# Mutating a minibinder against an AlpA family regulator

The target is the AlpA family phage regulatory protein from Maritimibacter fusiformis.

Target sequence: MTVMNHPPAINIPPARRFVTDVEIGEIFGCHRTWVWRMLKRSDFPRPLKLSPGVTRWRAEDIEAWIAEKEKETAK

Starting minibinder: NNDFFANPENALELADILIDPKKRKEFKKLLKKQGISLKELKKMLREAKKKMKKKAKNGETEMDPDTADRVFDDIIKFAEKYLKNN

Computed backbone of the complex, before any changes:
Amino acid sequence: MTVMNHPPAINIPPARRFVTDVEIGEIFGCHRTWVWRMLKRSDFPRPLKLSPGVTRWRAEDIEAWIAEKEKETAK
Amino acid sequence: NNDFFANPENALELADILIDPKKRKEFKKLLKKQGISLKELKKMLREAKKKMKKKAKNGETEMDPDTADRVFDDIIKFAEKYLKNN
Repeated sequence: MTVMNHPPAINIPPARRFVTDVEIGEIFGCHRTWVWRMLKRSDFPRPLKLSPGVTRWRAEDIEAWIAEKEKETAK
Repeated sequence: NNDFFANPENALELADILIDPKKRKEFKKLLKKQGISLKELKKMLREAKKKMKKKAKNGETEMDPDTADRVFDDIIKFAEKYLKNN
């Protein structure tokens, strides 16, 4: 399970987390290359280019995409 | 020569073929049938790397050139890992 941890005790919003292509691939049991194929052939969330060679995704965008795909396959 | 894995789109599929033992076995048979060595496959993957870096430099992909380097080097390492097994 790769969801953001909610902090205990005080209603502090969860820290925004950025994930790499490798981390995303691990969620789906795939190599990092899967992410780059999905960007080309689907509505997969686009990355943030934070600096040269630092390309990340917002974890919340990945979670939203997964939730939407689960709805499509459930119905 | 437009070899299948010299195309960067096809190279991006290779790692998921190699992870699956069943697909890996069939892929090894295909390489043998076509007479393609690991050395030649790696040459194709290096060509795919160069093509993707050019696309990245031209803004034709979501990868920047440094990301393309890392991703395709990882594909080459993956091929070495799974195809050296004799």

Every structure here is a computed model, and every binding outcome is a prediction drawn from those models, not a measurement.

## Round 1: Asn1Gln

Does Asn1Gln give the target a stronger partner than the starting design, our first reference? No, the prediction is an equivalent one. Neither amide keeps steady contact with the target from the binder's N-terminus, so Asn1 stays.

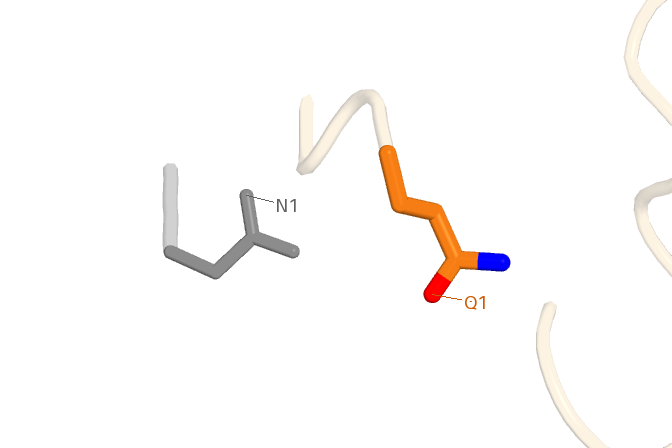
Asn1Gln with the old binder laid onto the new pose, old side chain gray and new orange; target residues, blue in these close-ups, are too distant to draw. Dashes in these pictures mark polar contacts in a single prediction; only those that persist from model to model count as bonds in the text.

## Round 2: Asp64Leu

Would Asp64Leu cost the binder some of its binding? Yes, a large loss is predicted. The binder's loop residue Asp64 only grazes the target's Gly53 and Thr55, yet with leucine the model finds no reliable pose. Such light contacts don't explain the drop, though the aspartate may help shape its loop.

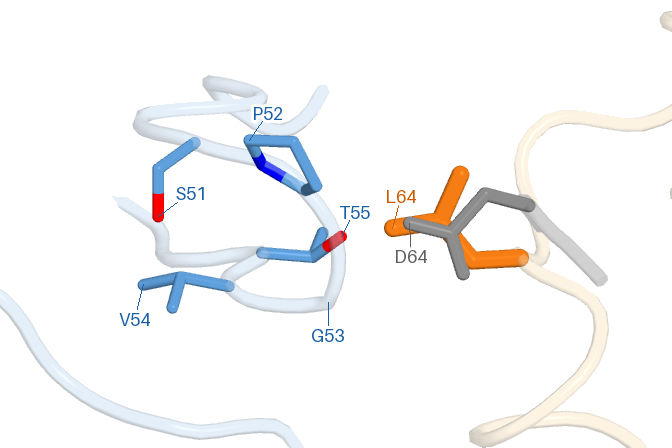
Asp64Leu beside the target's Pro52, Gly53 and Thr55.

## Round 3: Glu9Lys + Thr67Leu

Where does Glu9Lys + Thr67Leu land relative to the reference? Below it in predicted binding, with an uncertain pose. Glu9, in the binder's first helix, forms a salt bridge with the target's Lys40, while Thr67, in its fourth, rests against the target's Trp36. Lysine could repel Lys40 and leucine could crowd the tryptophan; either might be responsible.

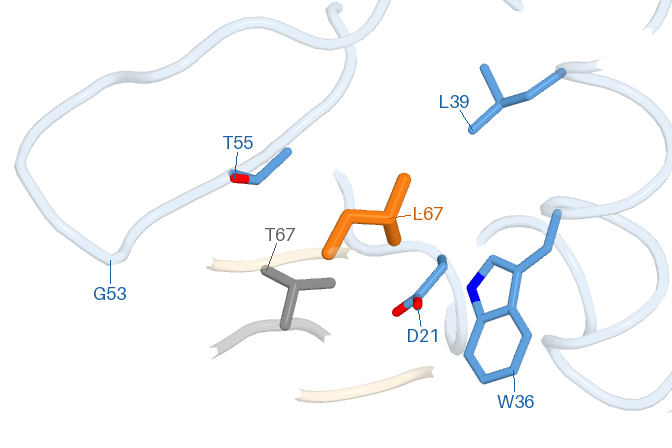
Thr67Leu near the target's Trp36 and Leu39.

## Round 4: Arg70Met + Asp74Glu

Is Arg70Met + Asp74Glu worth synthesizing for tighter binding? No, it is predicted to bind worse, and its placement is unclear. In the binder's fourth helix, Arg70 hydrogen-bonds to the backbone of target Gly53, and Asp74 pairs with target Arg32. Methionine removes a positive charge near Arg32 but cannot make that side-chain hydrogen bond, while glutamate's extra length may misplace the acid.

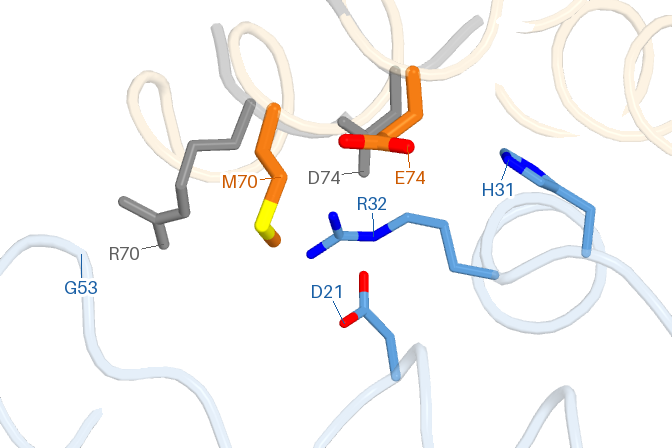
Arg70Met + Asp74Glu laid onto the earlier pose, near the target's Arg32 and Gly53.

## Round 5: Met63Glu

Does Met63Glu strengthen the binder's hold? No, predicted binding gets much weaker, and no dependable pose emerges. Met63 reaches from the binder's loop to lie against the target's Trp36. A flexible, nonpolar side chain suits that broad aromatic ring, whereas a carboxylate probably pays heavily for shedding water there.

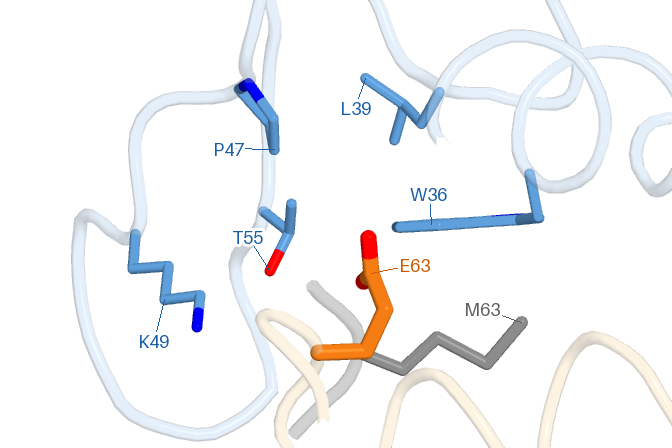
Met63Glu laid onto the earlier pose, near the target's Trp36 and Leu39.

## Round 6: Arg70Lys + Asp74Ala

Could Arg70Lys + Asp74Ala make a stronger partner for the target? No, the model predicts a far weaker one and cannot place it with confidence. Alanine cannot form Asp74's salt bridge to target Arg32, and lysine keeps a positive charge nearby while perhaps missing Arg70's bond to target Gly53. Unbalanced charge could explain a steeper fall than in round 4, but neither position is tested alone.

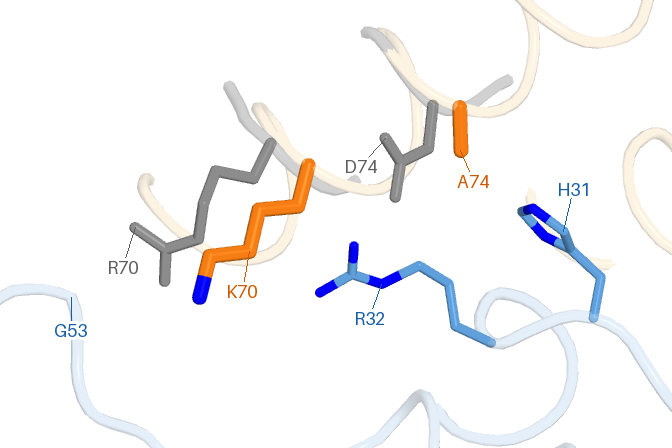
Arg70Lys + Asp74Ala laid onto the earlier pose, near the target's Arg32 and Gly53.

## Round 7: Glu62Ala + Asp64Thr

True or false: Glu62Ala + Asp64Thr costs the binder some binding. True, the predicted loss is large and the pose unresolved. The binder's Glu62 lies against the target's Trp36 and Leu39, a surface alanine is probably too short to cover. Asp64, lightly touching the target, already looks sensitive, so either loop mutation could contribute.

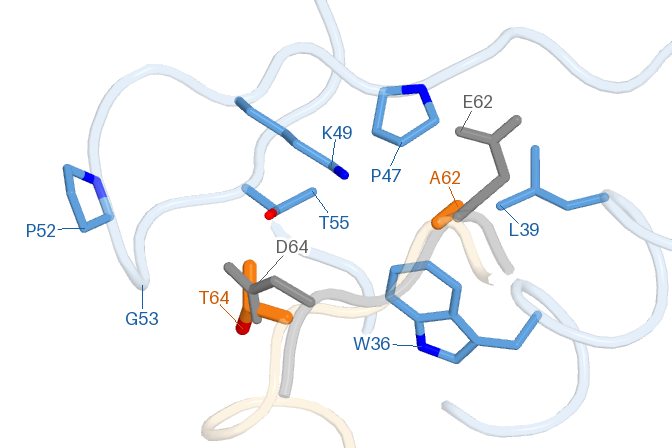
Glu62Ala + Asp64Thr near the target's Trp36, Leu39, Lys49 and Gly53.

## Round 8: Glu13Ser

Where does Glu13Ser fall against the reference? Above it in predicted binding, so it becomes the new reference. Glu13, in the binder's first helix, leans on the target's Arg37 without forming a salt bridge, and serine scarcely reaches it. Less contact doesn't obviously explain a gain; perhaps a small side chain leaves the arginine more room.

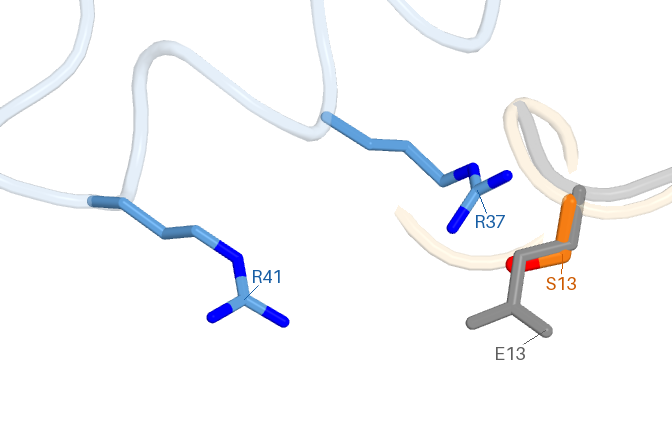
Glu13Ser near the target's Arg37 and Arg41.

## Round 9: Asp64Leu

With Ser13 in place, is Asp64Leu worth making? No, it is expected to bind worse. In this reference, the binder's Asp64 hydrogen-bonds to the backbone of target Gly53. Leucine instead nestles against target Lys49 and Pro52, and the binder's Glu62 gains a salt bridge to Lys49. These additions apparently don't make up for losing the aspartate.

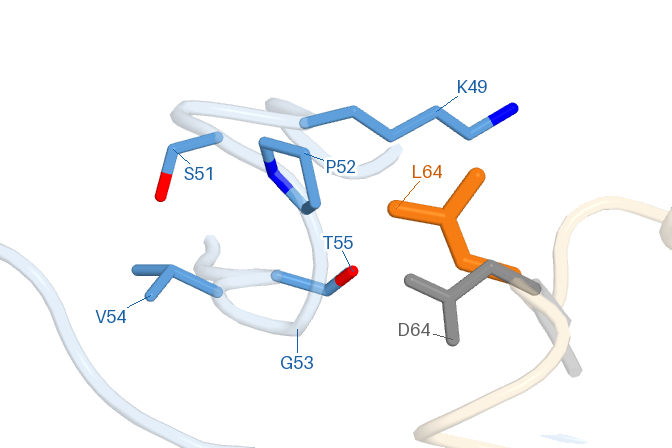
Asp64Leu near the target's Lys49, Pro52 and Gly53.

## Round 10: Glu9Asp + Val71Ile

Does Glu9Asp + Val71Ile tighten the binder's grip? Yes, predicted binding strengthens, and both mutations join the reference. Asp9 keeps the salt bridge to target Lys40. In the binder's fourth helix, Ile71 retains valine's contacts with target Arg32 and Trp36 and also reaches Thr33.

Elsewhere, the binder picks up contacts with target Cys30 and Pro47 but loses hydrogen bonds to Arg37 and Gly53. Fuller packing is a plausible benefit, though neither mutation can be credited separately.

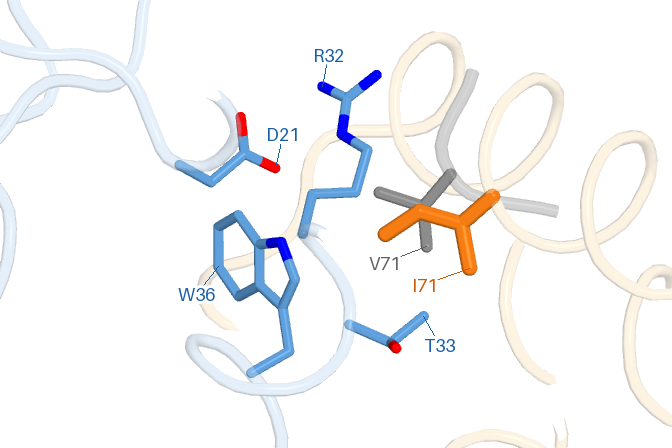
Val71Ile among the target's Arg32, Thr33 and Trp36.

## Round 11: Leu12Ala + Thr67Ala

Does Leu12Ala + Thr67Ala offer the target a stronger partner? No, a much weaker one is predicted, with no trustworthy pose. The binder's Leu12 sits against target Thr33 and Arg37, with a backbone hydrogen bond to Thr33, while its Thr67 meets target Trp36. Trimming both to methyl groups probably leaves gaps along this target helix.

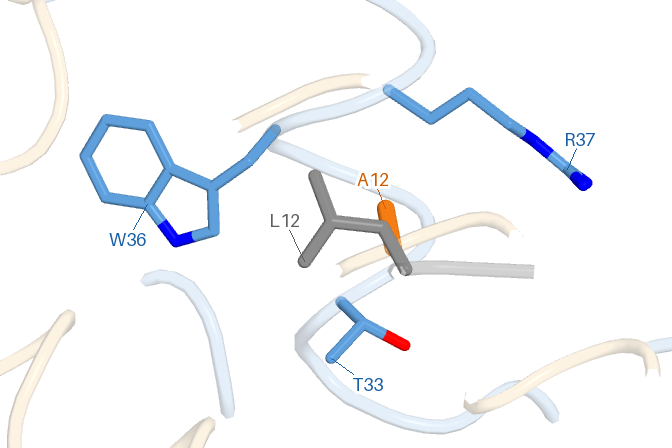
Leu12Ala near the target's Thr33, Trp36 and Arg37.

## Round 12: Ser13Glu + Asp64Thr

Would Ser13Glu + Asp64Thr give up some binding? Yes, the model predicts a loss. The restored Glu13 forms salt bridges with target Arg37 and Arg41, and more appear at target Lys49 and Arg32. However, Thr64 trades aspartate's contact with target Gly53 for a faint brush with Thr55, and the binder's Ile71 leaves target Thr33. Earlier rounds cast suspicion on both mutations, and extra salt bridges evidently guarantee nothing.

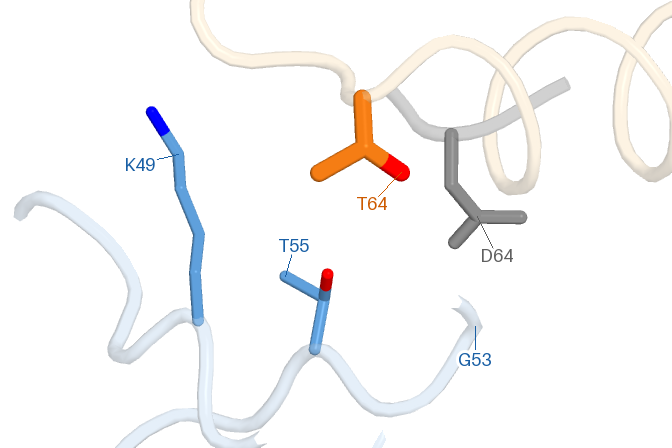
Asp64Thr near the target's Lys49, Gly53 and Thr55.

## Round 13: Ile36Leu + Phe78Leu

Where does Ile36Leu + Phe78Leu stand relative to the reference? Above it, by prediction, and both mutations carry forward. Binder loop position 36 has no lasting target contact with either residue. In the fourth helix, Leu78 rests on target His31, as phenylalanine did.

The binder's Asp64 and Arg70 regain their hydrogen bonds to target Gly53, and its Glu62 swaps a backbone hydrogen bond for a salt bridge with target Lys49. The smaller leucine may let the helix settle differently, but position 36 could also act indirectly.

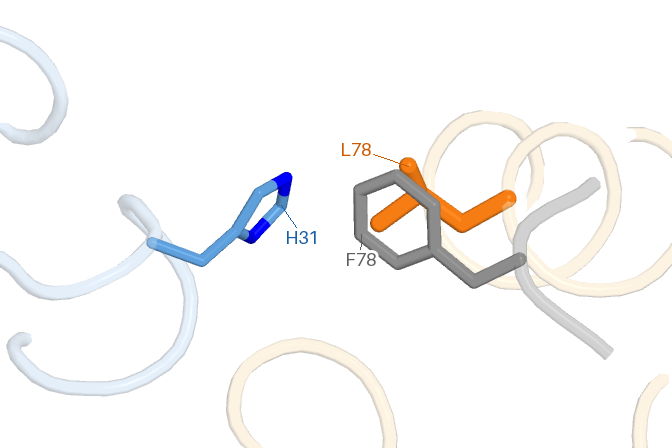
Phe78Leu beside the target's His31.

## Round 14: Asp66Gly

Is Asp66Gly a good candidate for synthesis? No, it is predicted to bind far worse. Asp66, early in the binder's fourth helix, only brushes target Pro52 and Gly53, and glycine loses even that. The binder's hydrogen bonds to Gly53 and its salt bridge to target Arg32 also disappear. Glycine's flexibility may loosen the helix that positions these contacts.

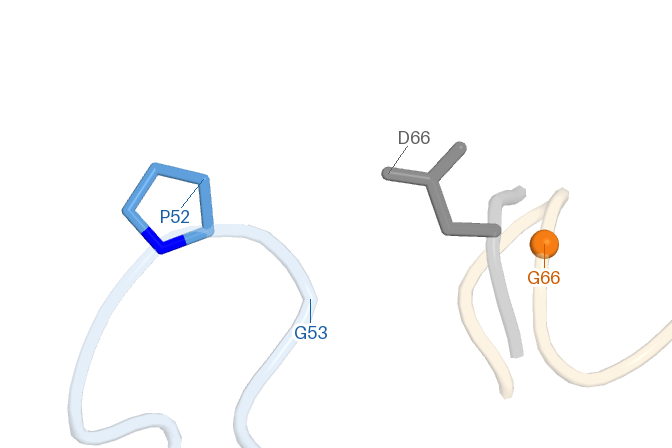
Asp66Gly beside the target's Pro52 and Gly53.

## Round 15: Ala15His + Val71's successor, Ile71Gln

Does Ala15His + Ile71Gln improve the binder's hold? No, computed binding weakens sharply and the pose becomes uncertain. The binder's Ala15 fits against target His31, where a bulky ring may not have room. Glutamine also puts a polar amide where Ile71 covers target Arg32 and Trp36. Either change could spoil the fit.

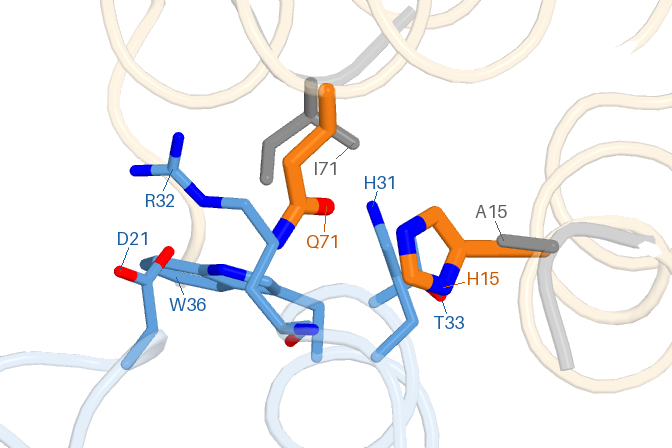
Ala15His + Ile71Gln laid onto the earlier pose, near the target's His31, Arg32 and Trp36.

## Round 16: Tyr82Arg

Would Tyr82Arg make a stronger partner than the reference? No, an equivalent one is predicted, so Tyr82 stays. Neither side chain steadily touches the target from this spot late in the binder's fourth helix. The binder's Ile19 gains contact with target Cys30 while its Leu78 leaves target His31, with little apparent net effect.

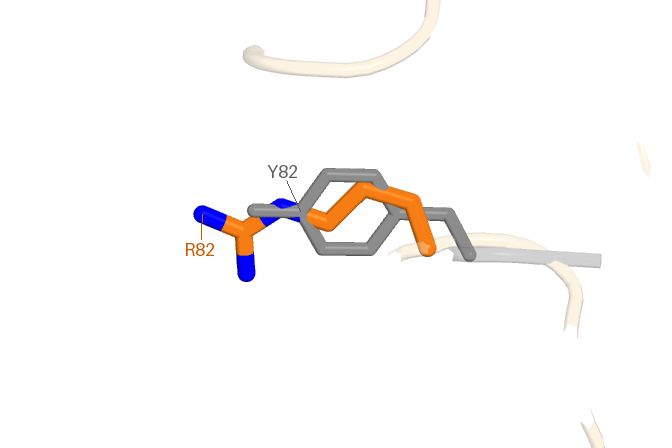
Tyr82Arg, with no target residue near enough to draw.

## Round 17: Ile19Gln

True or false: Ile19Gln sacrifices some binding. True, according to the prediction. Both side chains reach target His31 from the binder's first helix, but a polar amide probably covers the ring less favorably than a branched hydrocarbon. The binder's Glu62 also loses touch with target Pro47.

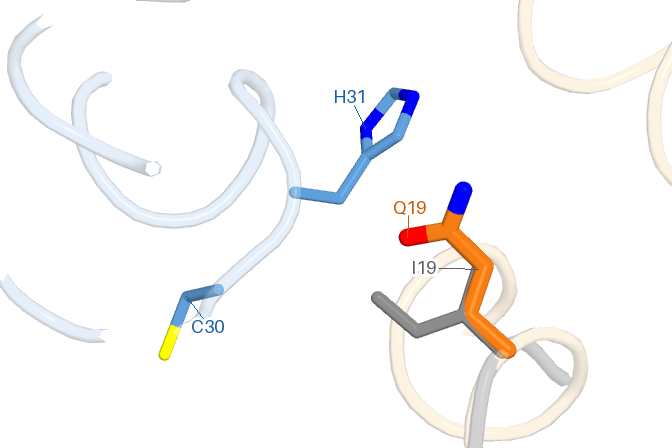
Ile19Gln near the target's Cys30 and His31.

## Round 18: Asp16Gly

Where does Asp16Gly land against the reference? Far below it in predicted binding. Asp16, in the binder's first helix, touches target Cys30 and His31, hydrogen-bonds to the His31 backbone and forms a salt bridge with target Arg37. Glycine keeps none of this, and the binder's Leu12 loses its hydrogen bond to target Thr33. The aspartate looks like an anchor, although glycine may also destabilize the helix.

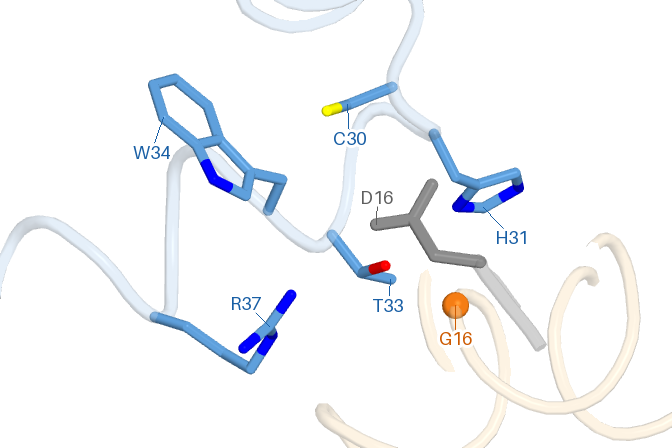
Asp16Gly near the target's Cys30, His31 and Arg37.

## Round 19: Asp66Leu

Is Asp66Leu worth synthesizing for tighter binding? Yes, likely so: it is predicted to bind better and becomes the reference. Where aspartate hardly reaches target Pro52 and Gly53, leucine packs against both, and the binder's Glu62 settles against target Lys49. Leucine suits proline's nonpolar ring and favors helices, either of which could explain the contrast with glycine.

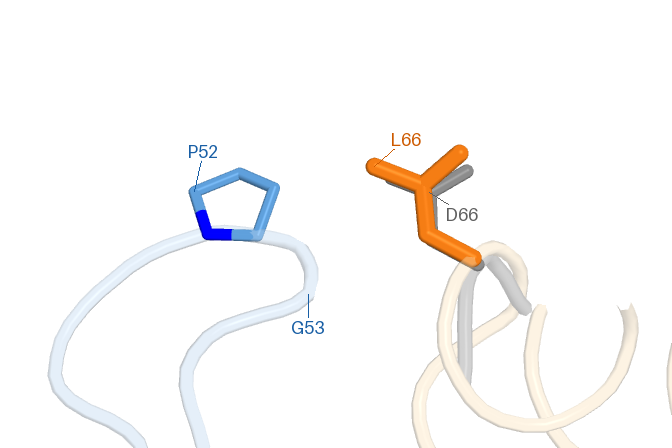
Asp66Leu beside the target's Pro52 and Gly53.

## What this target wants from a binder

The best design carries Glu9Asp + Glu13Ser + Ile36Leu + Asp66Leu + Val71Ile + Phe78Leu. It is predicted to bind far better than the start, with a confidently modeled interface.

Final minibinder: NNDFFANPDNALSLADILIDPKKRKEFKKLLKKQGLSLKELKKMLREAKKKMKKKAKNGETEMDPLTADRIFDDIIKLAEKYLKNN

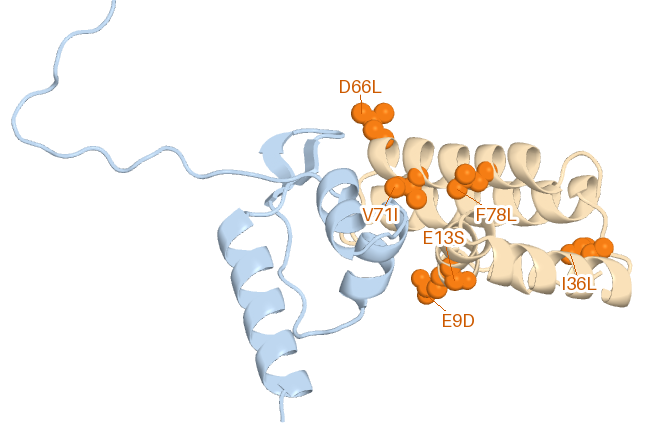
The final complex, with the target pale blue, the binder pale orange and side chains that differ from the start as orange spheres.

The predictions favor nonpolar cover along the target's surface from His31 to Arg37. The binder's Met63, Thr67 and Ile71 meet Trp36, its Leu12 and Ile75 meet Thr33, and its small Ala15 joins Ile19 and Leu78 around His31. Leu66 extends the packing to the target's Pro52 and Gly53.

They also favor well-placed acids: the binder's Asp9 facing target Lys40, Asp16 facing Arg37, Glu62 facing Lys49 and Asp74 facing Arg32. The binder's Asp64 and Arg70 hydrogen-bond to the target's Gly53 backbone, while small serine does better than glutamate at binder position 13.

Single mutations argue against glycine at binder positions 16 and 66, glutamate at 63, glutamine at 19 and leucine at 64. Paired mutations suggest, less certainly, avoiding a charge reversal at 9, alanine at 12, 62, 67 or 74, extra bulk at 15 and a polar side chain at 71.